Q: Near the end of this target sits an aspartate that both antibody chains reach in the starting model. The target is a HicA-family addiction module toxin from Actinomycetota, and the binder is an antibody Fv, numbered sequentially along each chain.

Target: MSPSHIPIASGPQVVTALKRVGFEHVRTKGDHAKLRRGERTVIVPLHKELKRGTTSSILKQAGLSADELRDLL

Starting design: VH: EVQLVQSGAEVKKPGASVKVSCKASGYDISTYFLHWVRQAPGQGLEWIGYIFLKMDVATYRRKFQGRVTMTADTSTSTVYMELSSLRSEDTAVYYCARREYGGGRYGFYYWGQGTLVTVSS VL: DVQVTQSPSSLSASVGDRVTITCRSSQSALNYNGKNSLSWYLHKPGKAPQLLIYEASNRASGVPDRFSGSGSGTDFTLTISSLQPEDFATYYCQQFRGIRVTFGQGTKVEIK

The predicted pose of the binder on its target:
Amino acid sequence: MSPSHIPIASGPQVVTALKRVGFEHVRTKGDHAKLRRGERTVIVPLHKELKRGTTSSILKQAGLSADELRDLL
Amino acid sequence: EVQLVQSGAEVKKPGASVKVSCKASGYDISTYFLHWVRQAPGQGLEWIGYIFLKMDVATYRRKFQGRVTMTADTSTSTVYMELSSLRSEDTAVYYCARREYGGGRYGFYYWGQGTLVTVSS
Amino acid sequence: DVQVTQSPSSLSASVGDRVTITCRSSQSALNYNGKNSLSWYLHKPGKAPQLLIYEASNRASGVPDRFSGSGSGTDFTLTISSLQPEDFATYYCQQFRGIRVTFGQGTKVEIK
């Protein structure tokens, strides 16, 4: 059974979650943080609340499921 | 069907190490967080930490930092927990448990049968 | 660190009794999605723990209707509406904060 529910979180909360699984914060350019782990690069807008589509895109870039991100937040 | 089968009981002396195995079947061990929990005699359940192979990460409760290491062998679908510098208070039943996300099983639904580790002089 | 305290530590009851166990956490179990990451387990000696309730109030697969959970934030309750012979066991609440796990100290339910 897939839960399909994208967690609601801020950009900084997502950055913290990604660091917990080994992503490194490379730099911040404007309101966007760039993180990298191996071949994966993830761009996280540093908004108070990310739109569902933005979080979904981040999950795809990171190779994480919605449930996995929820546990990391 | 998901099953977690653990290695047999161990008797160790203080200062030694123990390596407990948890062999998984019915799923790919690289796709779920696998946690370790123990229960000492007369005590409650105590969380030790987890391993998540998808991202090559393991995290341990602070009291176990430096003494516990979790590893895996994907070719045998087996996760290992090694606890070093054993003390008498490490005597416990050690369980592996899979982190669940849905299907009426959100939490820890699948558990290994437990492995008794006895630390005595 | 999160501290999770159960009450009572033990109780004696008869088959058919209504049993209530409470769980209090030093930190809210409410997550970003408005769900409480608080679970209840049944544990008997020589057996693995059995998941009863997840997200404060949802019964796990295969768990009888006599088990129910309630509460939010820091205070939670497990209720057994009519105790059965197989329900004499130790009960644990358990909180997730992210992936980190804290168990309550346990409540032993004994036959009167």

How do they meet?

A: That aspartate, target D71, forms a salt bridge with heavy-chain R99, a hydrogen bond with heavy-chain Y101 and a backbone hydrogen bond with light-chain I99. Nearby, heavy-chain K54 pairs with target E68, and heavy-chain M55 lies against target V21, R37 and L64. These structures and all effects on binding are a model's predictions, plausible perhaps, but unmeasured. Each trial is compared with the baseline, the best design so far.

Q: What happens in the first trial, with heavy-chain F52S and R99Y and light-chain N33D?

A: It ranks far lower, with no reliable placement on the target, so the starting design stays. Originally, heavy-chain F52 rests on target E68, heavy-chain R99 pairs with target D71, and light-chain N33 touches target P7 and bonds to the I8 backbone. Losing a ring and a salt bridge together could be costly, but the substitutions cannot be judged separately.

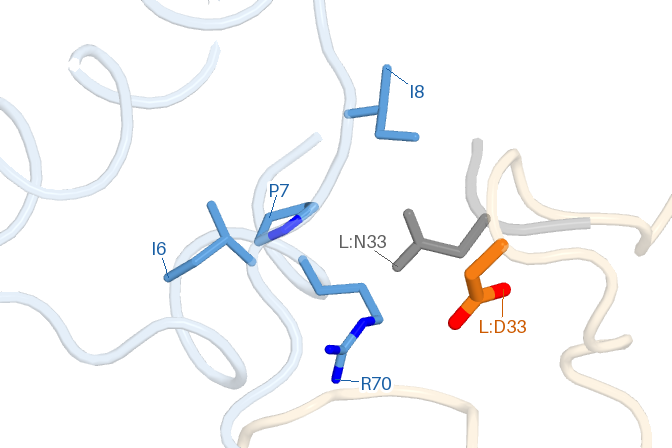
Light-chain N33D, overlaid on the baseline pose near target I6, P7, I8 and R70, with the old side chain gray, the new one orange and target residues blue. In every panel, a dashed line is a polar contact in that particular model; the discussion ignores those that don't recur across predictions.

Q: What about heavy-chain Y101I with light-chain N33V and I99N?

A: The modelled interaction gets much weaker, and the pose is uncertain. Isoleucine cannot reproduce the tyrosine's hydrogen bond to target D71, valine has no polar side chain to offer the target I8 backbone, and asparagine replaces a hydrophobic contact with target D71. Any of these might contribute.

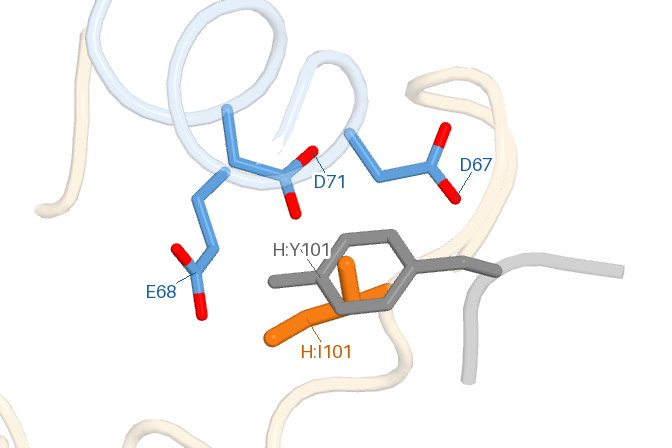
Heavy-chain Y101I beside target D67, E68 and D71.

Q: And heavy-chain F52Y, K54D and D56Q with light-chain G98H?

A: This also ranks far lower, leaving no trustworthy new contacts. Heavy-chain K54 normally bonds to the target G63 backbone and pairs with target E68, which aspartate would probably repel. Heavy-chain D56 and light-chain G98 only graze the target, but their replacements, or the ring's added hydroxyl, may matter too.

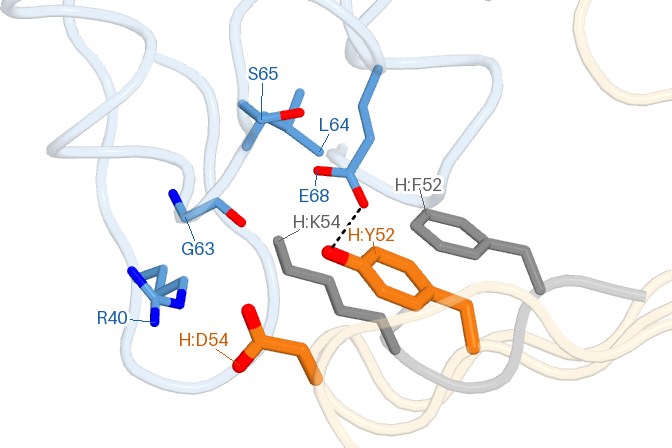
Heavy-chain K54D and F52Y near target G63, L64, S65 and E68.

Q: How do heavy-chain K54R, R99T and G103S fare with light-chain Y32L?

A: They rank far lower, and the model settles on no clear arrangement. Arginine preserves the charge facing target E68, but threonine cannot form the salt bridge to target D71, and leucine lacks the tyrosine's means of hydrogen bonding to target Q13. Whether heavy-chain K54R alone is tolerated remains open.

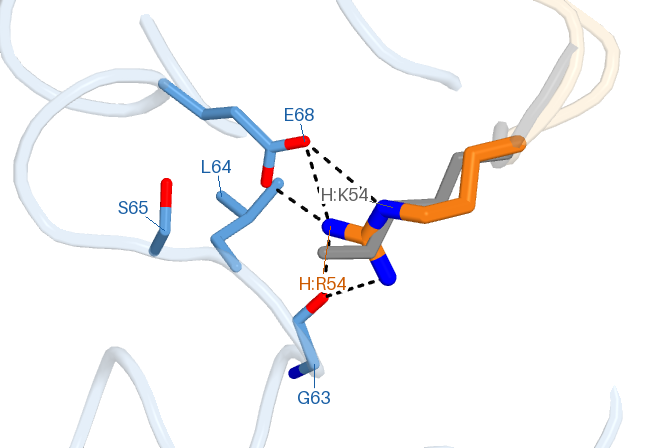
Heavy-chain K54R with target G63, L64, S65 and E68.

Q: What comes of heavy-chain M55F and Y106R with light-chain R97D and R100L?

A: The modelled interaction gets much stronger, and this becomes the baseline. Heavy-chain F55 covers target V21, R37 and L64, though without methionine's backbone bond to R37. Heavy-chain R106 trades a hydrogen bond to target R70 for a salt bridge with target D71, while sitting close to R70's like charge.

Neither light-chain arginine has a steady contact beforehand. Now light-chain D97 pairs with target R20 and light-chain L100 leans against it, while heavy-chain Y50 bonds to its backbone. Removing positive charges plausibly makes that target arginine easier to accommodate, but the gain belongs to the whole set.

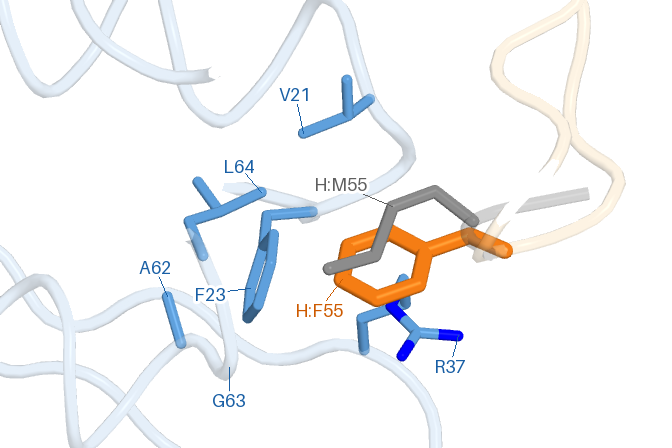
Heavy-chain M55F among target V21, F23, R37 and L64.

Q: What does heavy-chain S30T do alone?

A: The ranking is essentially unchanged, so the substitution is not kept. Neither side chain makes a lasting contact with the target.

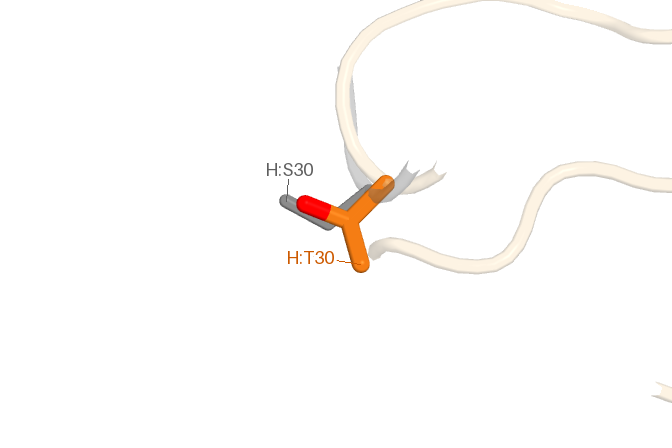
Heavy-chain S30T, with no target residue close enough to draw.

Q: And heavy-chain K54E alone?

A: It ranks far lower and has no dependable pose. Lysine both donates a hydrogen bond to the target G63 backbone and balances target E68. Glutamate can do neither, and would set acid beside acid. This single substitution supports the charge explanation for heavy-chain K54D too.

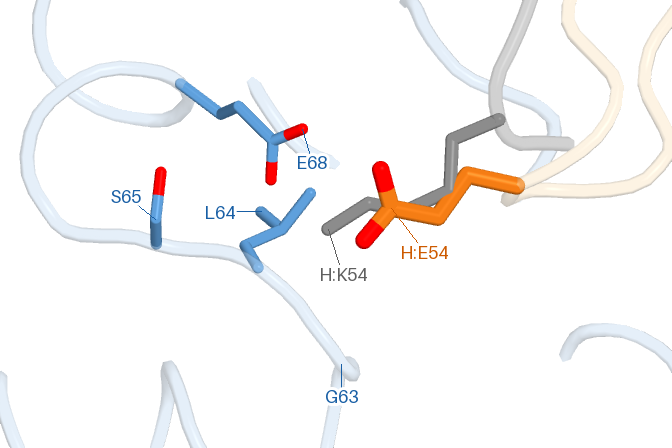
Heavy-chain K54E beside target G63, L64, S65 and E68.

Q: What follows from heavy-chain F52L and Y101E with light-chain Y32I?

A: The modelled interaction gets weaker, so the baseline stands. Heavy-chain F52 spans target V21, L64 and E68, whereas leucine only brushes V21. Heavy-chain E101 loses the tyrosine's contacts with target D67, E68 and D71, perhaps repelled by those acids. Light-chain I32 still touches target I8 and A9 and reaches Q13, but lacks the hydrogen bond that tyrosine makes to target E49 in this baseline.

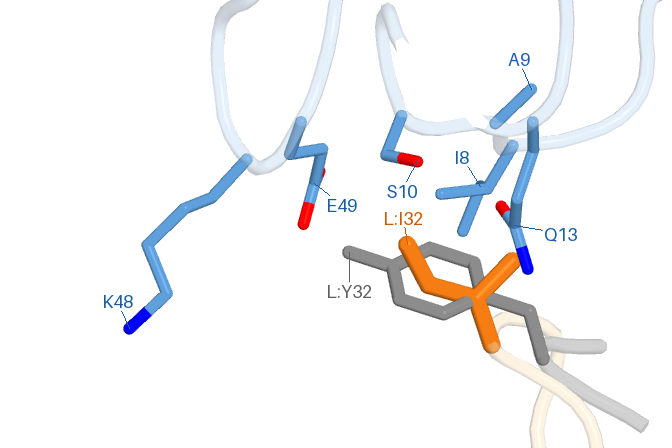
Light-chain Y32I near target I8, A9, Q13 and E49.

Q: How about heavy-chain Y50S, F55I and R106L with light-chain L100H?

A: That design ranks far lower and cannot be placed with confidence. It alters the contacts with target R20, removes a salt bridge partner of target D71 and shrinks the side chain over target V21 and L64. The damage could come from any of these.

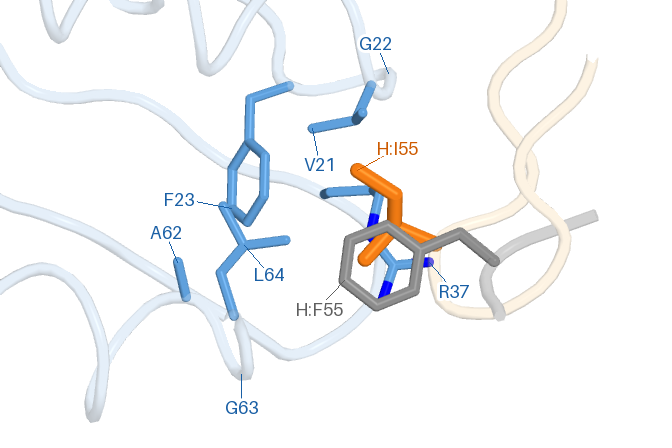
Heavy-chain F55I, overlaid on the baseline pose near target V21, R37 and L64.

Q: What about light-chain I99Y by itself?

A: The modelled interaction gets much weaker. Isoleucine sits against target L72 while its backbone bonds to that of target D71. Tyrosine lies against target R20 instead, and heavy-chain R106 loses its salt bridge to target D71. The larger ring probably cannot fit the same way, showing how a side chain can cost a backbone bond.

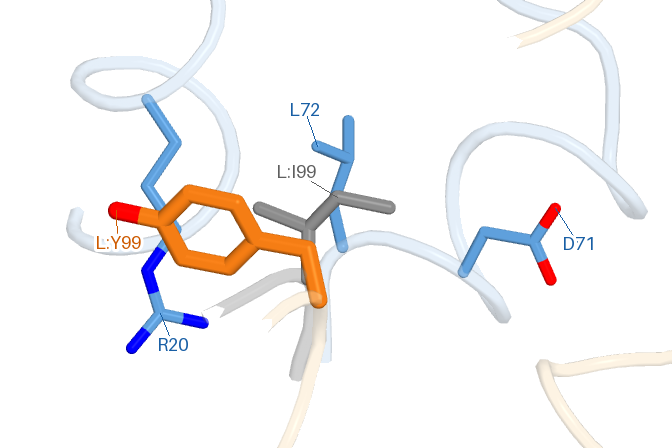
Light-chain I99Y with target R20, D71 and L72.

Q: What if heavy-chain S30T comes with heavy-chain Y109H and light-chain N31D?

A: This ranks higher, and all three are carried forward. None of these positions holds a steady target contact before or after. Elsewhere, heavy-chain F33 gains contact with target D71, while heavy-chain Y101 loses its packing against target D67, E68 and D71. The contacts do not readily explain the gain.

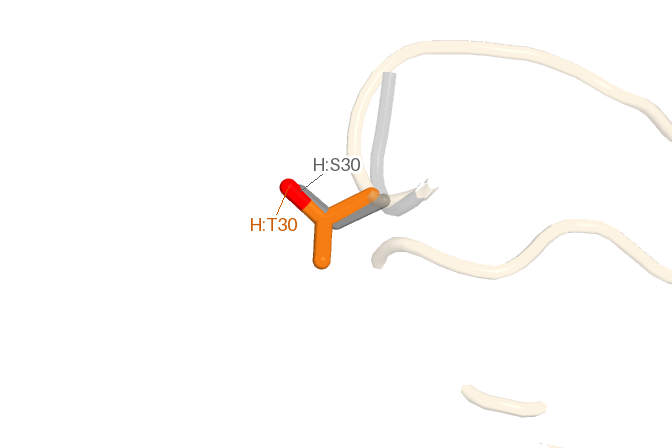
Heavy-chain S30T, with no target residue within drawing range.

Q: And heavy-chain G103H and R105M with light-chain I99R?

A: The variant ranks lower and is set aside. Light-chain R99 merely skims target R20, giving up isoleucine's contact with target L72 and backbone bond to target D71. The two heavy-chain positions have only faint contacts to lose, making the light-chain substitution the likeliest cause, though it is not isolated.

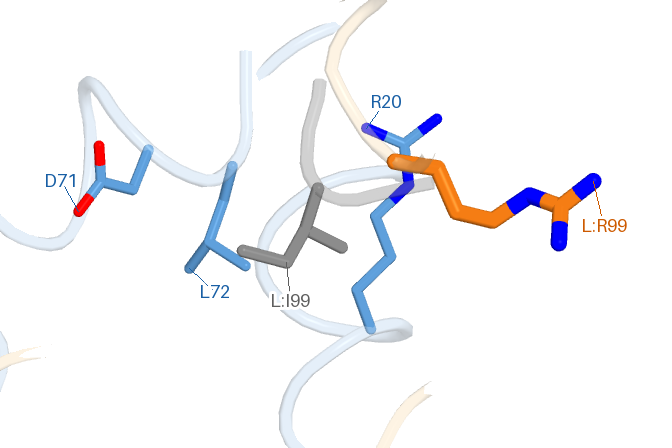
Light-chain I99R beside target R20, D71 and L72.

Q: What happens with heavy-chain F55M, restoring the starting residue?

A: It ranks far lower. Methionine keeps the contacts with target V21, R37 and L64, adds F23 and G63, and regains the backbone bond to R37, although light-chain I99 loses contact with target R20. A longer contact list evidently need not mean stronger predicted binding. Perhaps the rigid ring fits this largely hydrophobic patch better than a flexible chain.

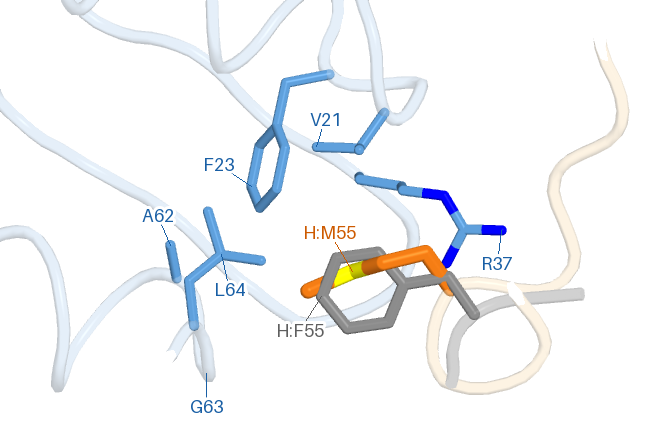
Heavy-chain F55M among target V21, F23, R37, G63 and L64.

Q: How does light-chain Y32D fare?

A: The modelled interaction gets weaker. In this baseline, tyrosine rests on target P7 and L73, and aspartate exchanges that for a hydrogen bond to target Q13. The polar contact apparently does not repay the lost hydrophobic cover.

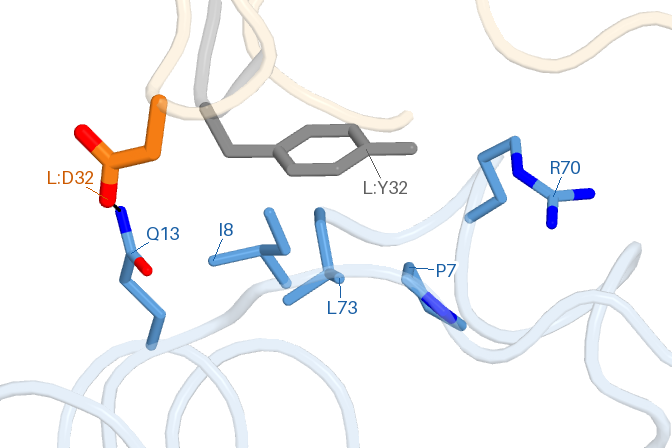
Light-chain Y32D near target P7, Q13 and L73.

Q: What about heavy-chain F33H, F55M and Y101G together?

A: They rank far lower, without a credible pose. Heavy-chain F55M is already unfavorable alone. Histidine also makes heavy-chain position 33 more polar where phenylalanine spans target V21, E68, D71 and L72, and glycine may loosen the loop whose tyrosine grazes target D67. Their added effects are unknown.

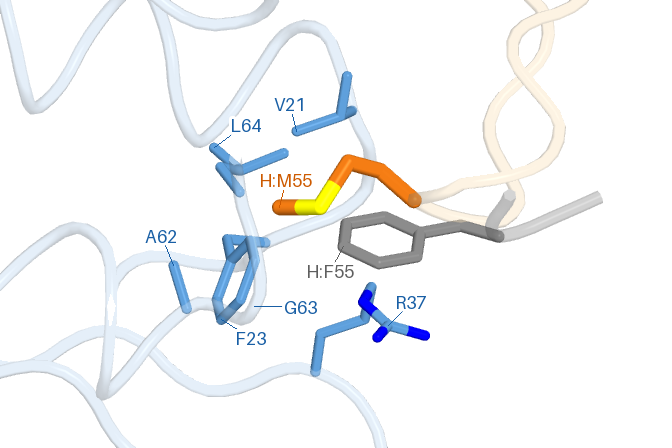
Heavy-chain F55M, overlaid on the baseline pose near target V21, R37 and L64.

Q: And heavy-chain L53V?

A: It ranks higher and becomes the baseline. Neither residue steadily touches the target, so contacts offer no explanation. Valine might help shape the loop carrying heavy-chain F52, K54 and F55, but that is conjecture.

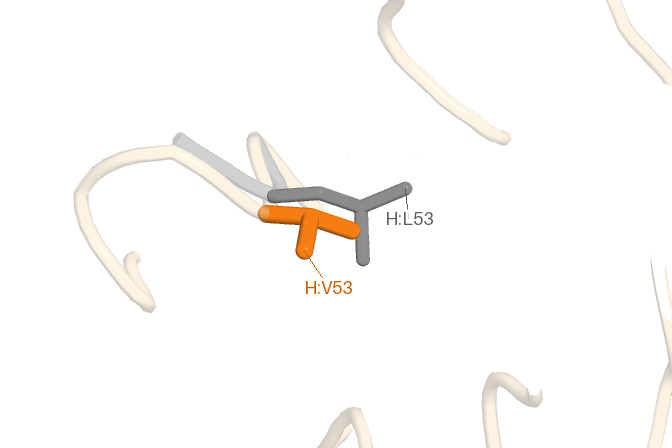
Heavy-chain L53V, with no target residue near enough to show.

Q: What does light-chain G98V do?

A: The modelled interaction gets much weaker. Valine presses against target R20, L72 and L73, which glycine only brushes, but neighboring light-chain I99 loses its backbone bond to target D71 and its contact with target R20. Heavy-chain F33 also leaves target E68. Glycine's small size or backbone freedom probably lets the loop sit close.

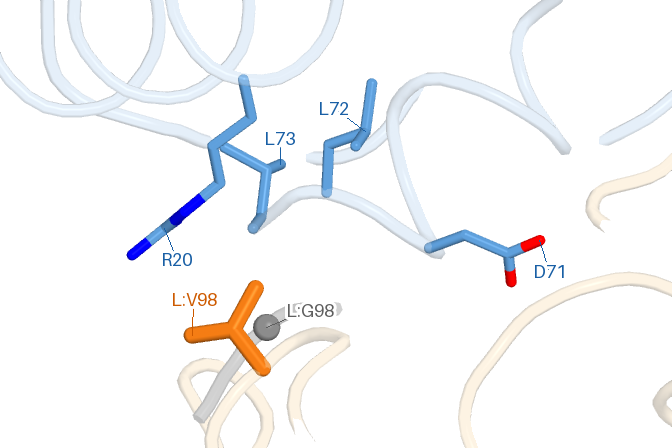
Light-chain G98V with target R20, D71, L72 and L73.

Q: How about heavy-chain T30S with light-chain D97R, I99V and V101A?

A: This ranks lower, and the baseline stays. Light-chain V99 keeps the backbone bond to target D71 and the contact with target L72, but both it and light-chain L100 stop packing against target R20. Light-chain position 97 only grazes that arginine either way, though a positive charge may be unwelcome there. The other two positions have little or no contact, and no single cause is established.

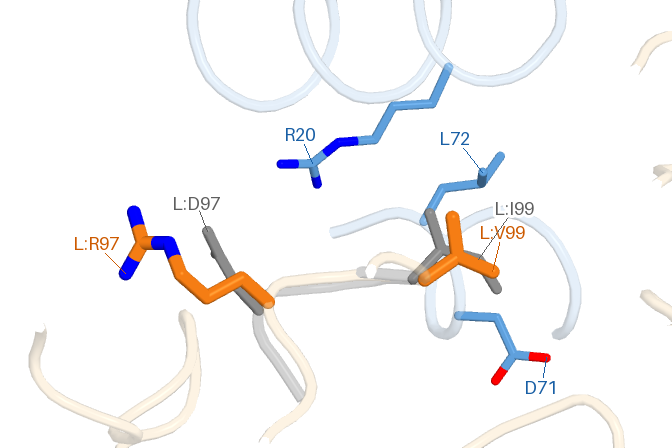
Light-chain I99V and D97R near target R20, D71 and L72.

Q: Which design ranks highest overall?

A: The baseline reached with heavy-chain L53V, which ranks far above the start and has a confidently predicted interface. It carries heavy-chain S30T, L53V, M55F, Y106R and Y109H, and light-chain N31D, R97D and R100L.

Its sequence: VH: EVQLVQSGAEVKKPGASVKVSCKASGYDITTYFLHWVRQAPGQGLEWIGYIFVKFDVATYRRKFQGRVTMTADTSTSTVYMELSSLRSEDTAVYYCARREYGGGRRGFHYWGQGTLVTVSS VL: DVQVTQSPSSLSASVGDRVTITCRSSQSALDYNGKNSLSWYLHKPGKAPQLLIYEASNRASGVPDRFSGSGSGTDFTLTISSLQPEDFATYYCQQFDGILVTFGQGTKVEIK

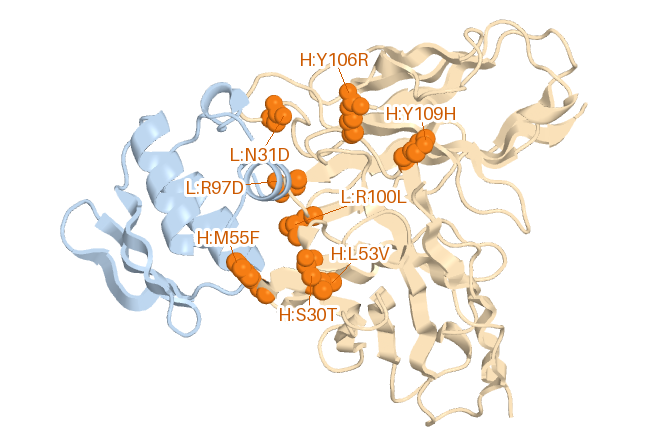
The whole final complex, with the target pale blue, the binder pale orange and side chains that differ from the start as orange spheres.

Q: So what does this target want from a binder?

A: The predictions most clearly favor a positive heavy-chain K54 facing target E68, and an aromatic heavy-chain F55 over target V21, R37 and L64. They also favor a tiny light-chain G98 beside a branched, hydrophobic light-chain I99, preserving the backbone bond to target D71, and the ring of light-chain Y32 against target P7, I8 and L73.

Evidence from combined substitutions, which is less certain, supports aromatic heavy-chain F33 and F52, a positive heavy-chain R99 at target D71, and heavy-chain Y50 with light-chain L100 around target R20. The predictions discourage acids facing the target's acidic helix, arginines near target R20, extra bulk at light-chain positions 98 and 99, and giving up a well-seated ring just to gain a hydrogen bond.